# Nanobody substitutions against RecO

The target is the DNA repair protein RecO from Sulfobacillus.

Target sequence: MAQYQDHMLILKSRPYREADLLLTLFGIKSGKIGAVAKGARRPKSRLAGIYPLSYAVCQIYHGRSNLDTLTAVDLVDGFPSLQKDLDKLSWAMFLADFVDEMFQERDANPAVVPWLIAAWERLGVAPGSLSIALTASWHLLKLAGYTPKWDTCEICHKPPVPPTVVVDWENDVLYCHEHSPASHRENNHYGHFGMEISFGTLRTWQQWMTLDVSKIGNYDAKGLIAEQLFALFGRYVESHIGRMPRSLQFVREVENMVEKERNKPL

Starting nanobody, numbered sequentially along the chain: DVQLQASGGGSVQAGGSLRLSCVASQNVSSFSELGWYRQVPGSQRERVALILEEWKLYAGSVEGRFTISRDNAKNSIYLQMNNLKPEDSAVYYCRARKGRGYWGQGTQVTVSS

Structure prediction before any mutation:
Amino acid sequence: MAQYQDHMLILKSRPYREADLLLTLFGIKSGKIGAVAKGARRPKSRLAGIYPLSYAVCQIYHGRSNLDTLTAVDLVDGFPSLQKDLDKLSWAMFLADFVDEMFQERDANPAVVPWLIAAWERLGVAPGSLSIALTASWHLLKLAGYTPKWDTCEICHKPPVPPTVVVDWENDVLYCHEHSPASHRENNHYGHFGMEISFGTLRTWQQWMTLDVSKIGNYDAKGLIAEQLFALFGRYVESHIGRMPRSLQFVREVENMVEKERNKPL
Amino acid sequence: DVQLQASGGGSVQAGGSLRLSCVASQNVSSFSELGWYRQVPGSQRERVALILEEWKLYAGSVEGRFTISRDNAKNSIYLQMNNLKPEDSAVYYCRARKGRGYWGQGTQVTVSS
């Protein structure tokens, strides 16, 4: 039952009732909140022009219900470059959905805001959307408390060397080539939760985890390395979050459609 | 009620540097947002750089070339602009937020090729 102001990301927006918008916001101080923008769909509304994937300073009224009311908005950055490319837009939407899924309502995590802003900004101006989005996603996972320690072999406790490693995404361990799960008592190369990846794939992931907000986009992954990082991310999220995000499947579909259009015979 | 006085604009050749200053009438440590925006005639103002909590956030077009900073003792914020390009030409506005958002009057930056 108090008014407050916060720096917020508009993660999602959908129609609500006759003339309203229902917003999912993430504030640097307030964390994730749901808010109604009353009358926002009317042509002359003071709240007209609110859209997802944007950064604004919001005035909020918190009443009796858990659903807050947006009373004023001052747009800081709308990230217009994201709207020009379906691939970039798809990744930006995934990141918003991912934050919405990972973080609890009203649980402040201030670093989420700058990471998502930096990711949306970089997506809008740079190639390598997969590398940008996955780097941001791993740092968001870290902020949510998911920090796999893929640095040394579980058996010998030494950093792995080329050519390959096996990453166990369920148990958050890795095995060097010499001590791969194929040396288990059972005759499996690696268990149901192991993925053999190139040494370059592991090194790229490790480099991504060293980046701060200002360096997102460094160490762009391509080819096999990008494919393995995408697969590893998907398996990790499904295992630890409990489901594959629908938005991640959509991004894969968009990338497949874009690839097919580029490869179409003339 | 908060007054912001921007200065330091001017003309420079591409590759050059400028430092913008903005002096606030109140202690800059009390503001929730400190930043620089720019505007080319006929376009909307765009965010260039801001200080949000402990983070400095930059527009992609200026990343690595511009640095925002503040000096609480002088109630000032700065924008160091290096390796300037013709597309950086604009009127630059400082902004500070203490509940309301306040704007400086702007300072012209012109970069010739």

All structures and outcomes here come from computation, and no affinity has been measured.

## Arg97Trp and Gly99Asp

Within the nanobody, Arg97Trp and Gly99Asp together increase predicted affinity for the target. In CDR3, Arg97 lies against RecO's Val57 and forms a salt bridge with its Asp74. Tryptophan hydrogen-bonds to that aspartate instead and covers both Val57 and Val76, probably a better match for this partly hydrophobic strand surface. Asp99 gives up glycine's backbone hydrogen bond to target Gln5, while binder Ser32 and Glu33 gain bonds to target His7. This mutant becomes the baseline.

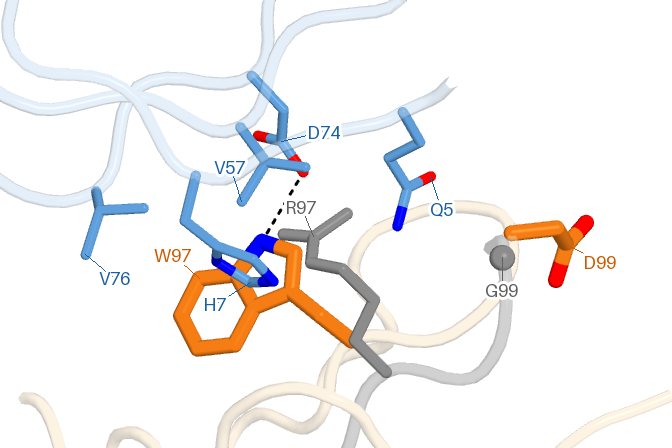
Arg97Trp and Gly99Asp near target Gln5, His7, Val57, Asp74 and Val76, with old side chains gray, new ones orange and target residues blue. Each close-up shows one of several predicted models, with close polar atoms joined by dashes; the text goes by what most predictions agree on, which may be fewer bonds.

## Leu52Tyr and Leu57Lys

The predicted effect of Leu52Tyr with Leu57Lys on binding is highly detrimental. Both leucines belong to CDR2: Leu52 rests on target His7 and Ile28, and Leu57 on target Pro114, Ile117 and Val213. The mutant cannot be placed reliably, perhaps because of added bulk at the first site or charge at the second.

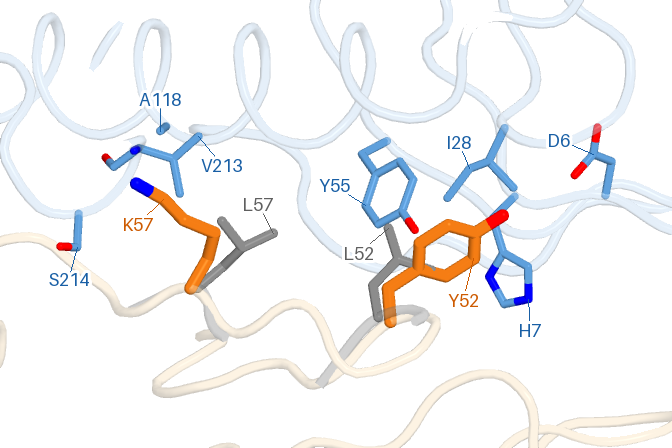
Leu52Tyr and Leu57Lys, overlaid on the earlier pose, near target His7, Ile28, Tyr55 and Val213.

## Trp97Phe

Relative to the baseline, Trp97Phe makes the modelled interaction weaker. Phenylalanine keeps contact with target Val57 but loses Val76 and, lacking a ring NH, the hydrogen bond to Asp74. Binder Leu50 also leaves Val76. In these surroundings the smaller ring seems to cover too little, and tryptophan stays.

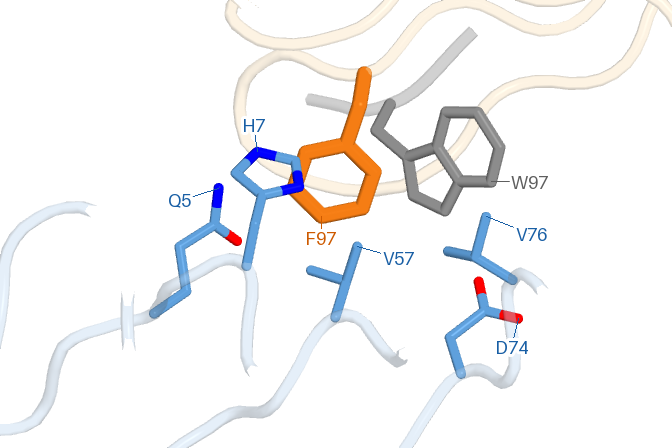
Trp97Phe beside target Val57, Asp74 and Val76.

## Tyr58Asn, Arg95Tyr and Asp99Tyr

Should Tyr58Asn, Arg95Tyr and Asp99Tyr be made, recognition of the target is expected to deteriorate sharply. No dependable binding mode emerges. Tyr58 and Asp99 only graze RecO, whereas CDR3's Arg95 forms a salt bridge with target Asp74 and a hydrogen bond to the Leu75 backbone. Losing that charge is a plausible cause, though the other substitutions may contribute.

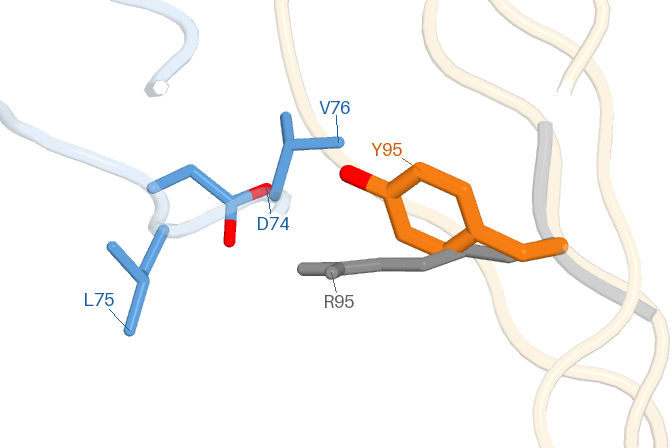
Arg95Tyr, overlaid on the earlier pose, near target Asp74, Leu75 and Val76.

## Leu52Tyr and Ala59His

Leu52Tyr with Ala59His greatly decreases computed affinity and leaves the pose uncertain. Ala59, in CDR2, only brushes target Glu121. Suspicion falls on Tyr52, now in a second failing mutant, whose ring may not fit where leucine meets target His7 and Ile28.

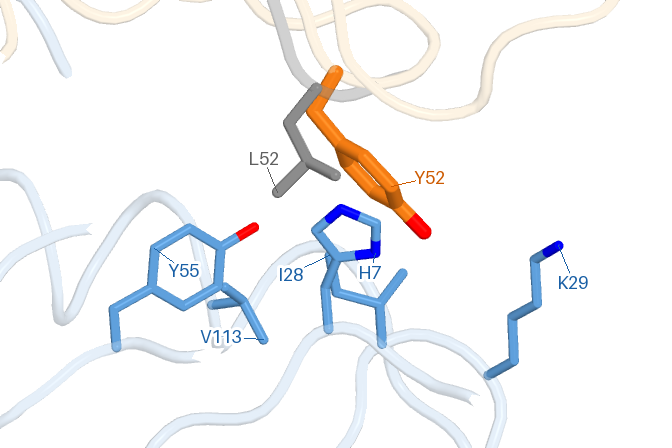
Leu52Tyr near target His7, Ile28 and Tyr55.

## Asp99Gly

The effect of Asp99Gly on predicted binding is roughly neutral. Aspartate skims target Gln5 and Gln59. Glycine makes a backbone hydrogen bond to Gln59, while binder Lys98 loses one to Gln5. Since restoring glycine costs nothing evident, Arg97Trp probably accounts for the first mutant's gain. The baseline keeps Asp99.

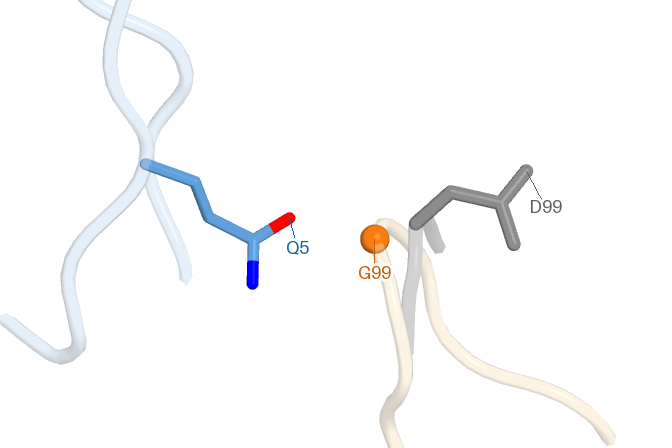
Asp99Gly beside target Gln5.

## Leu52Lys, Trp97Ser and Asp99Glu

Leu52Lys, Trp97Ser and Asp99Glu make the predicted interaction much weaker, with no trustworthy pose. Lysine brings charge to the site beside target Ile28, and serine is too small to span target Val57 and Val76. Either could explain the loss, and the longer acid at the lightly engaged position 99 cannot be judged separately.

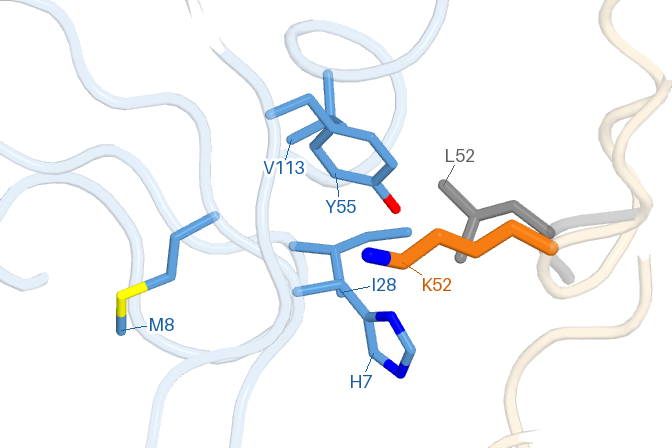
Leu52Lys, overlaid on the earlier pose, near target His7, Ile28 and Tyr55.

## Asp99Tyr

With Asp99Tyr alone, modelled recognition deteriorates severely. Tyrosine still grazes target Gln5 but no longer Gln59, and framework Arg47 loses its packing against target Asp77. These small shifts do not explain so large a drop, but they show that a position with little contact can still be sensitive.

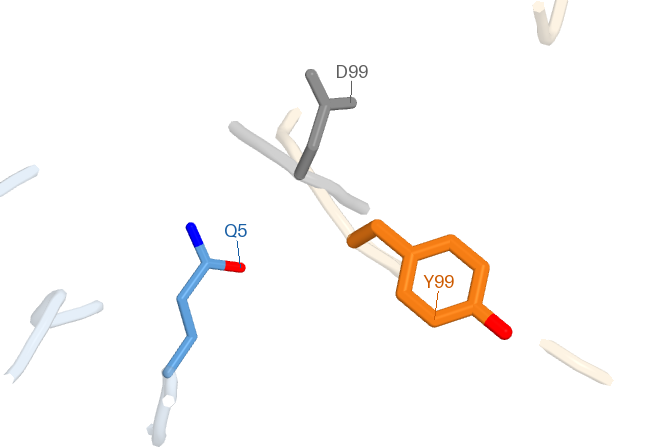
Asp99Tyr beside target Gln5.

## Leu50Trp, Trp55Tyr and Trp97Leu

Together, Leu50Trp, Trp55Tyr and Trp97Leu lower predicted affinity steeply, and the complex becomes uncertain. In the baseline, Leu50 and Trp97 share target Val76, while CDR2's Trp55 lies over the helical target residues Pro110, Ala111 and Pro114. All three sites stay largely nonpolar, which suggests that size and shape matter as well as hydrophobicity.

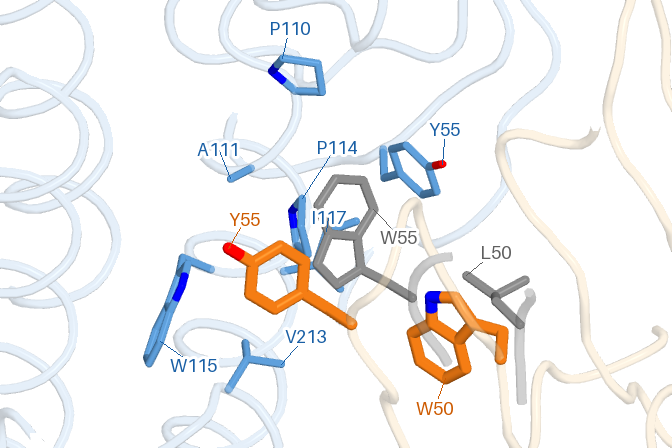
Trp55Tyr and Leu50Trp with target Tyr55, Pro110, Ala111 and Pro114.

## Glu33Met, Ala59Asn and Arg95Lys

The computed effect of Glu33Met, Ala59Asn and Arg95Lys on binding is strongly unfavorable. In CDR1, methionine retains Glu33's packing against target His7 and Tyr55 and adds Val76, but loses the hydrogen bonds to the first two. Lys95 preserves the salt bridge to target Asp74 without arginine's bond to the Leu75 backbone. Asn59, like alanine, hardly meets target Glu121. The missing hydrogen bonds may matter, but no single cause is isolated.

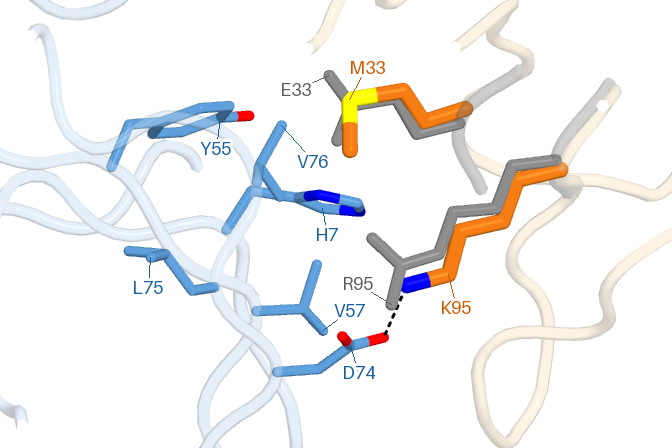
Glu33Met and Arg95Lys near target His7, Tyr55, Asp74, Leu75 and Val76.

## Leu52Met and Arg95His

Compared with the baseline, Leu52Met with Arg95His makes predicted binding far weaker and yields no reliable placement. Methionine is hydrophobic but lacks leucine's branched shape against target His7 and Ile28. Histidine, shorter than arginine and mostly uncharged, is probably a poor partner for target Asp74.

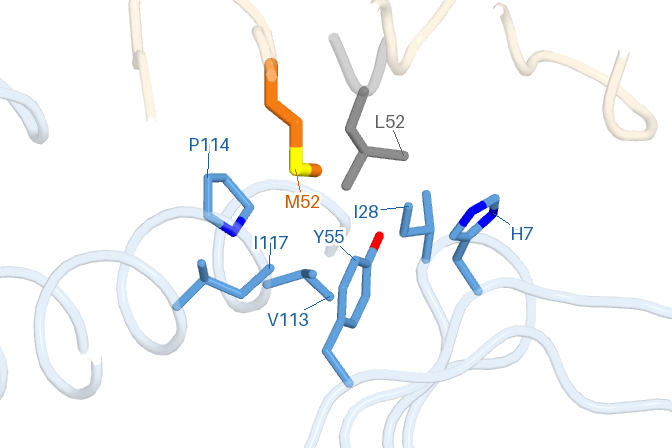
Leu52Met near target His7, Ile28 and Tyr55.

## Leu52Gly and Arg100His

If Leu52Gly and Arg100His are introduced, recognition is expected to worsen greatly. The nanobody's position is again unresolved. CDR3's Arg100 has only glancing contact with target Gln5 and Asp74, so the likelier cause is glycine leaving no side chain against target His7 and Ile28.

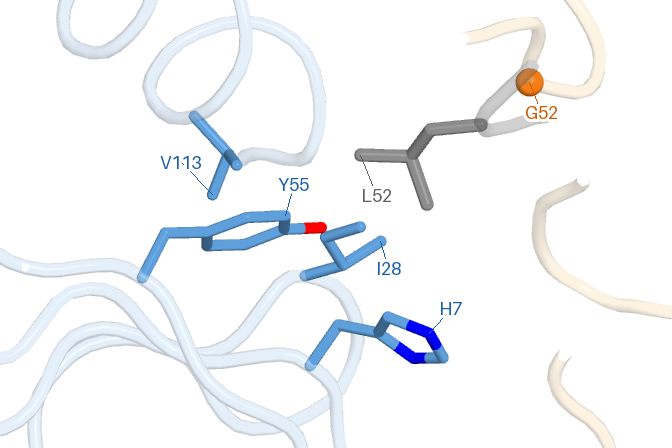
Leu52Gly near target His7, Ile28 and Tyr55.

## Ala59His

On its own, Ala59His increases predicted affinity. Where alanine scarcely reaches the target's helical Glu121, histidine rests against it, apparently using room that was empty. This strengthens the case against Tyr52 in the earlier pairing. His59 joins the baseline.

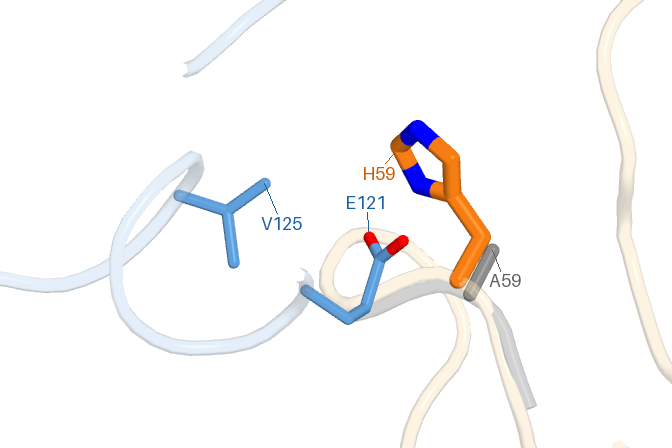
Ala59His beside target Glu121 and Val125.

## Leu57Phe

The effect of Leu57Phe on modelled binding is very damaging, and no convincing pose remains. Leucine nestles among target Pro114, Ile117 and Val213. Because phenylalanine is also hydrophobic, the problem is probably a rigid ring too large for this site.

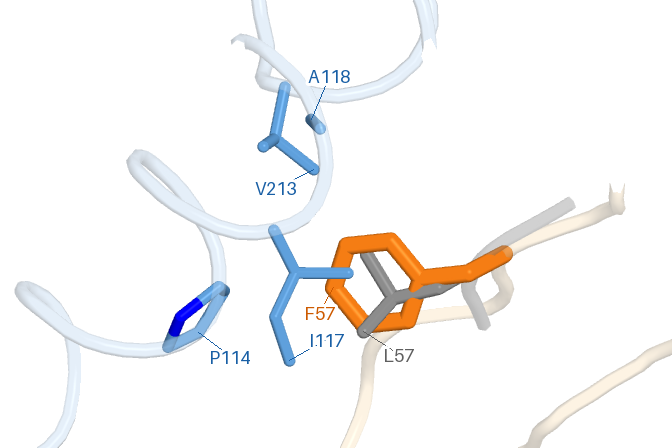
Leu57Phe among target Pro114, Ile117, Ala118 and Val213.

## Glu33Asn, Leu57Lys and Arg95Tyr

Glu33Asn, Leu57Lys and Arg95Tyr leave the computed interaction much weaker and its geometry in doubt. Asparagine shortens the side chain that bonds to target His7 and Tyr55, lysine puts charge beside target Ile117, and tyrosine cannot form the salt bridge to target Asp74. The last two have each appeared in a failing mutant already, so little can be concluded about position 33.

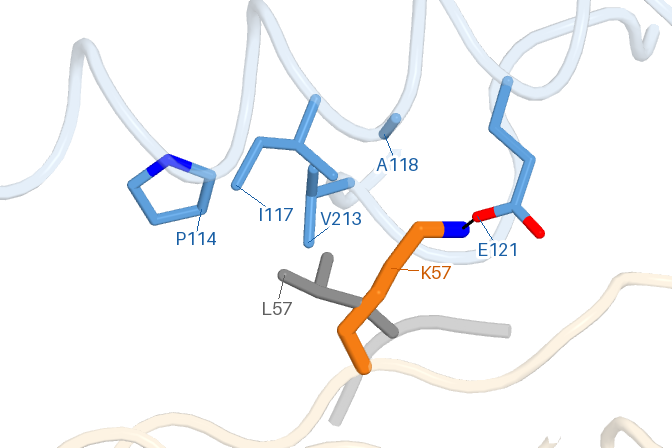
Leu57Lys near target Pro114, Ile117, Glu121 and Val213.

## Leu50Ile and Arg95Ser

With Leu50Ile and Arg95Ser, predicted recognition declines drastically. Leu50 in CDR2 covers target Tyr55 and Val76, whereas isoleucine only skims Tyr55. Serine makes no lasting contact in place of Arg95's bonds to target Asp74 and Leu75. Binder Ser32 and Glu33 also lose contacts, and new packing by binder Leu52 against target His7 and Tyr55 apparently cannot compensate.

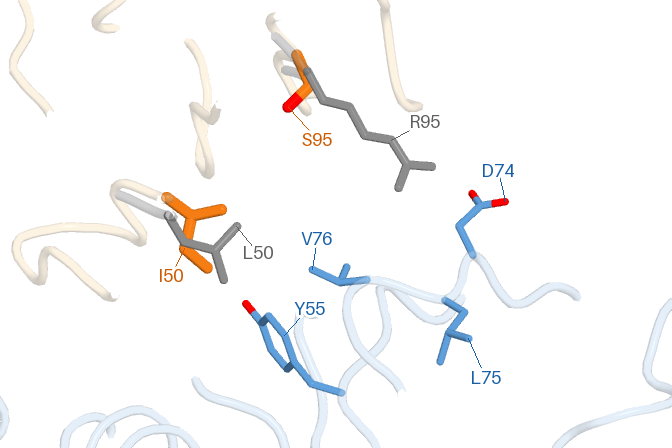
Leu50Ile and Arg95Ser near target Tyr55, Asp74, Leu75 and Val76.

## Glu33Gly, Trp97Phe and Asp99Gly

Combined, Glu33Gly, Trp97Phe and Asp99Gly raise predicted affinity. Glycine at 33 gives up the hydrogen bonds to target His7 and Tyr55. Phe97 loses the bond to target Asp74 but now contacts His7 as well as Val57 and Val76, and Gly99 bonds through its backbone to target Gln59.

Elsewhere, binder His59 gains a hydrogen bond to target Glu121 and contact with Val125, while binder Arg47 loses its salt bridge to Glu121 and binder Leu50 leaves Val76. Trp97Phe alone was unfavorable and Asp99Gly neutral in the earlier baseline, so removing Glu33 may make room for phenylalanine to settle against His7, though this is not tested separately. All three are kept.

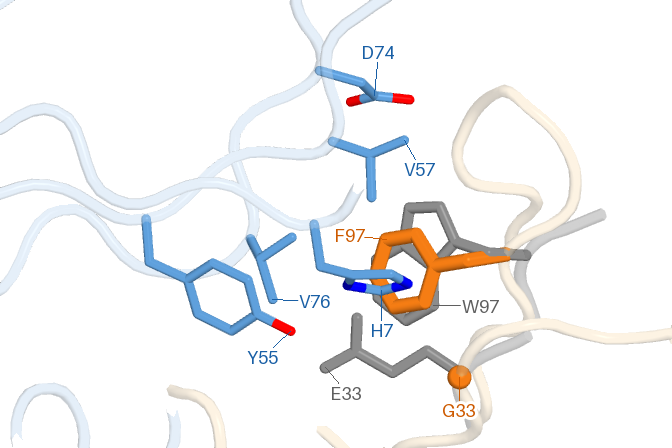
Trp97Phe and Glu33Gly near target His7, Tyr55, Val57, Asp74 and Val76.

## The final design

The best design carries Glu33Gly, Ala59His and Arg97Phe relative to the start, with position 99 back at glycine. Its interface is modelled with confidence, and it is predicted to bind far better than the starting nanobody.

Final sequence: DVQLQASGGGSVQAGGSLRLSCVASQNVSSFSGLGWYRQVPGSQRERVALILEEWKLYHGSVEGRFTISRDNAKNSIYLQMNNLKPEDSAVYYCRAFKGRGYWGQGTQVTVSS

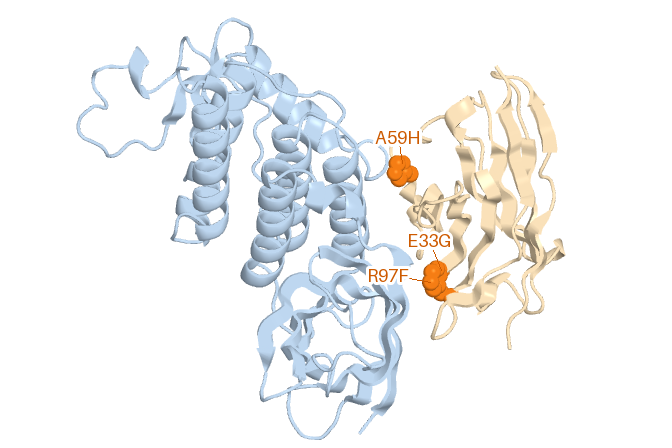
The final complex, with the target pale blue, the binder pale orange and side chains that differ from the start as orange spheres.

## What RecO wants from a binder

On the target's strands, the predictions favor an aromatic residue at binder position 97 over Val57 and Val76: tryptophan alongside Glu33, or phenylalanine alongside Gly33. They also favor Arg95, which engages both target Asp74 and the Leu75 backbone. Every mutant replacing it fares badly, although each carries other substitutions.

In CDR2, the preferred side chains are leucine at 50 against target Tyr55, at 52 against His7 and Ile28, and at 57 among Pro114, Ile117 and Val213. Trp55 covers the target around Pro110, and histidine at 59 reaches its Glu121 and Val125. Framework Arg47 and Glu63, never varied, form salt bridges with target Asp77 and Lys215.

The predictions argue most directly against phenylalanine at 57 and tyrosine at 99, where glycine or aspartate serves. Evidence from combined substitutions also discourages resizing or charging Leu52, placing lysine at 57 and giving up Arg95.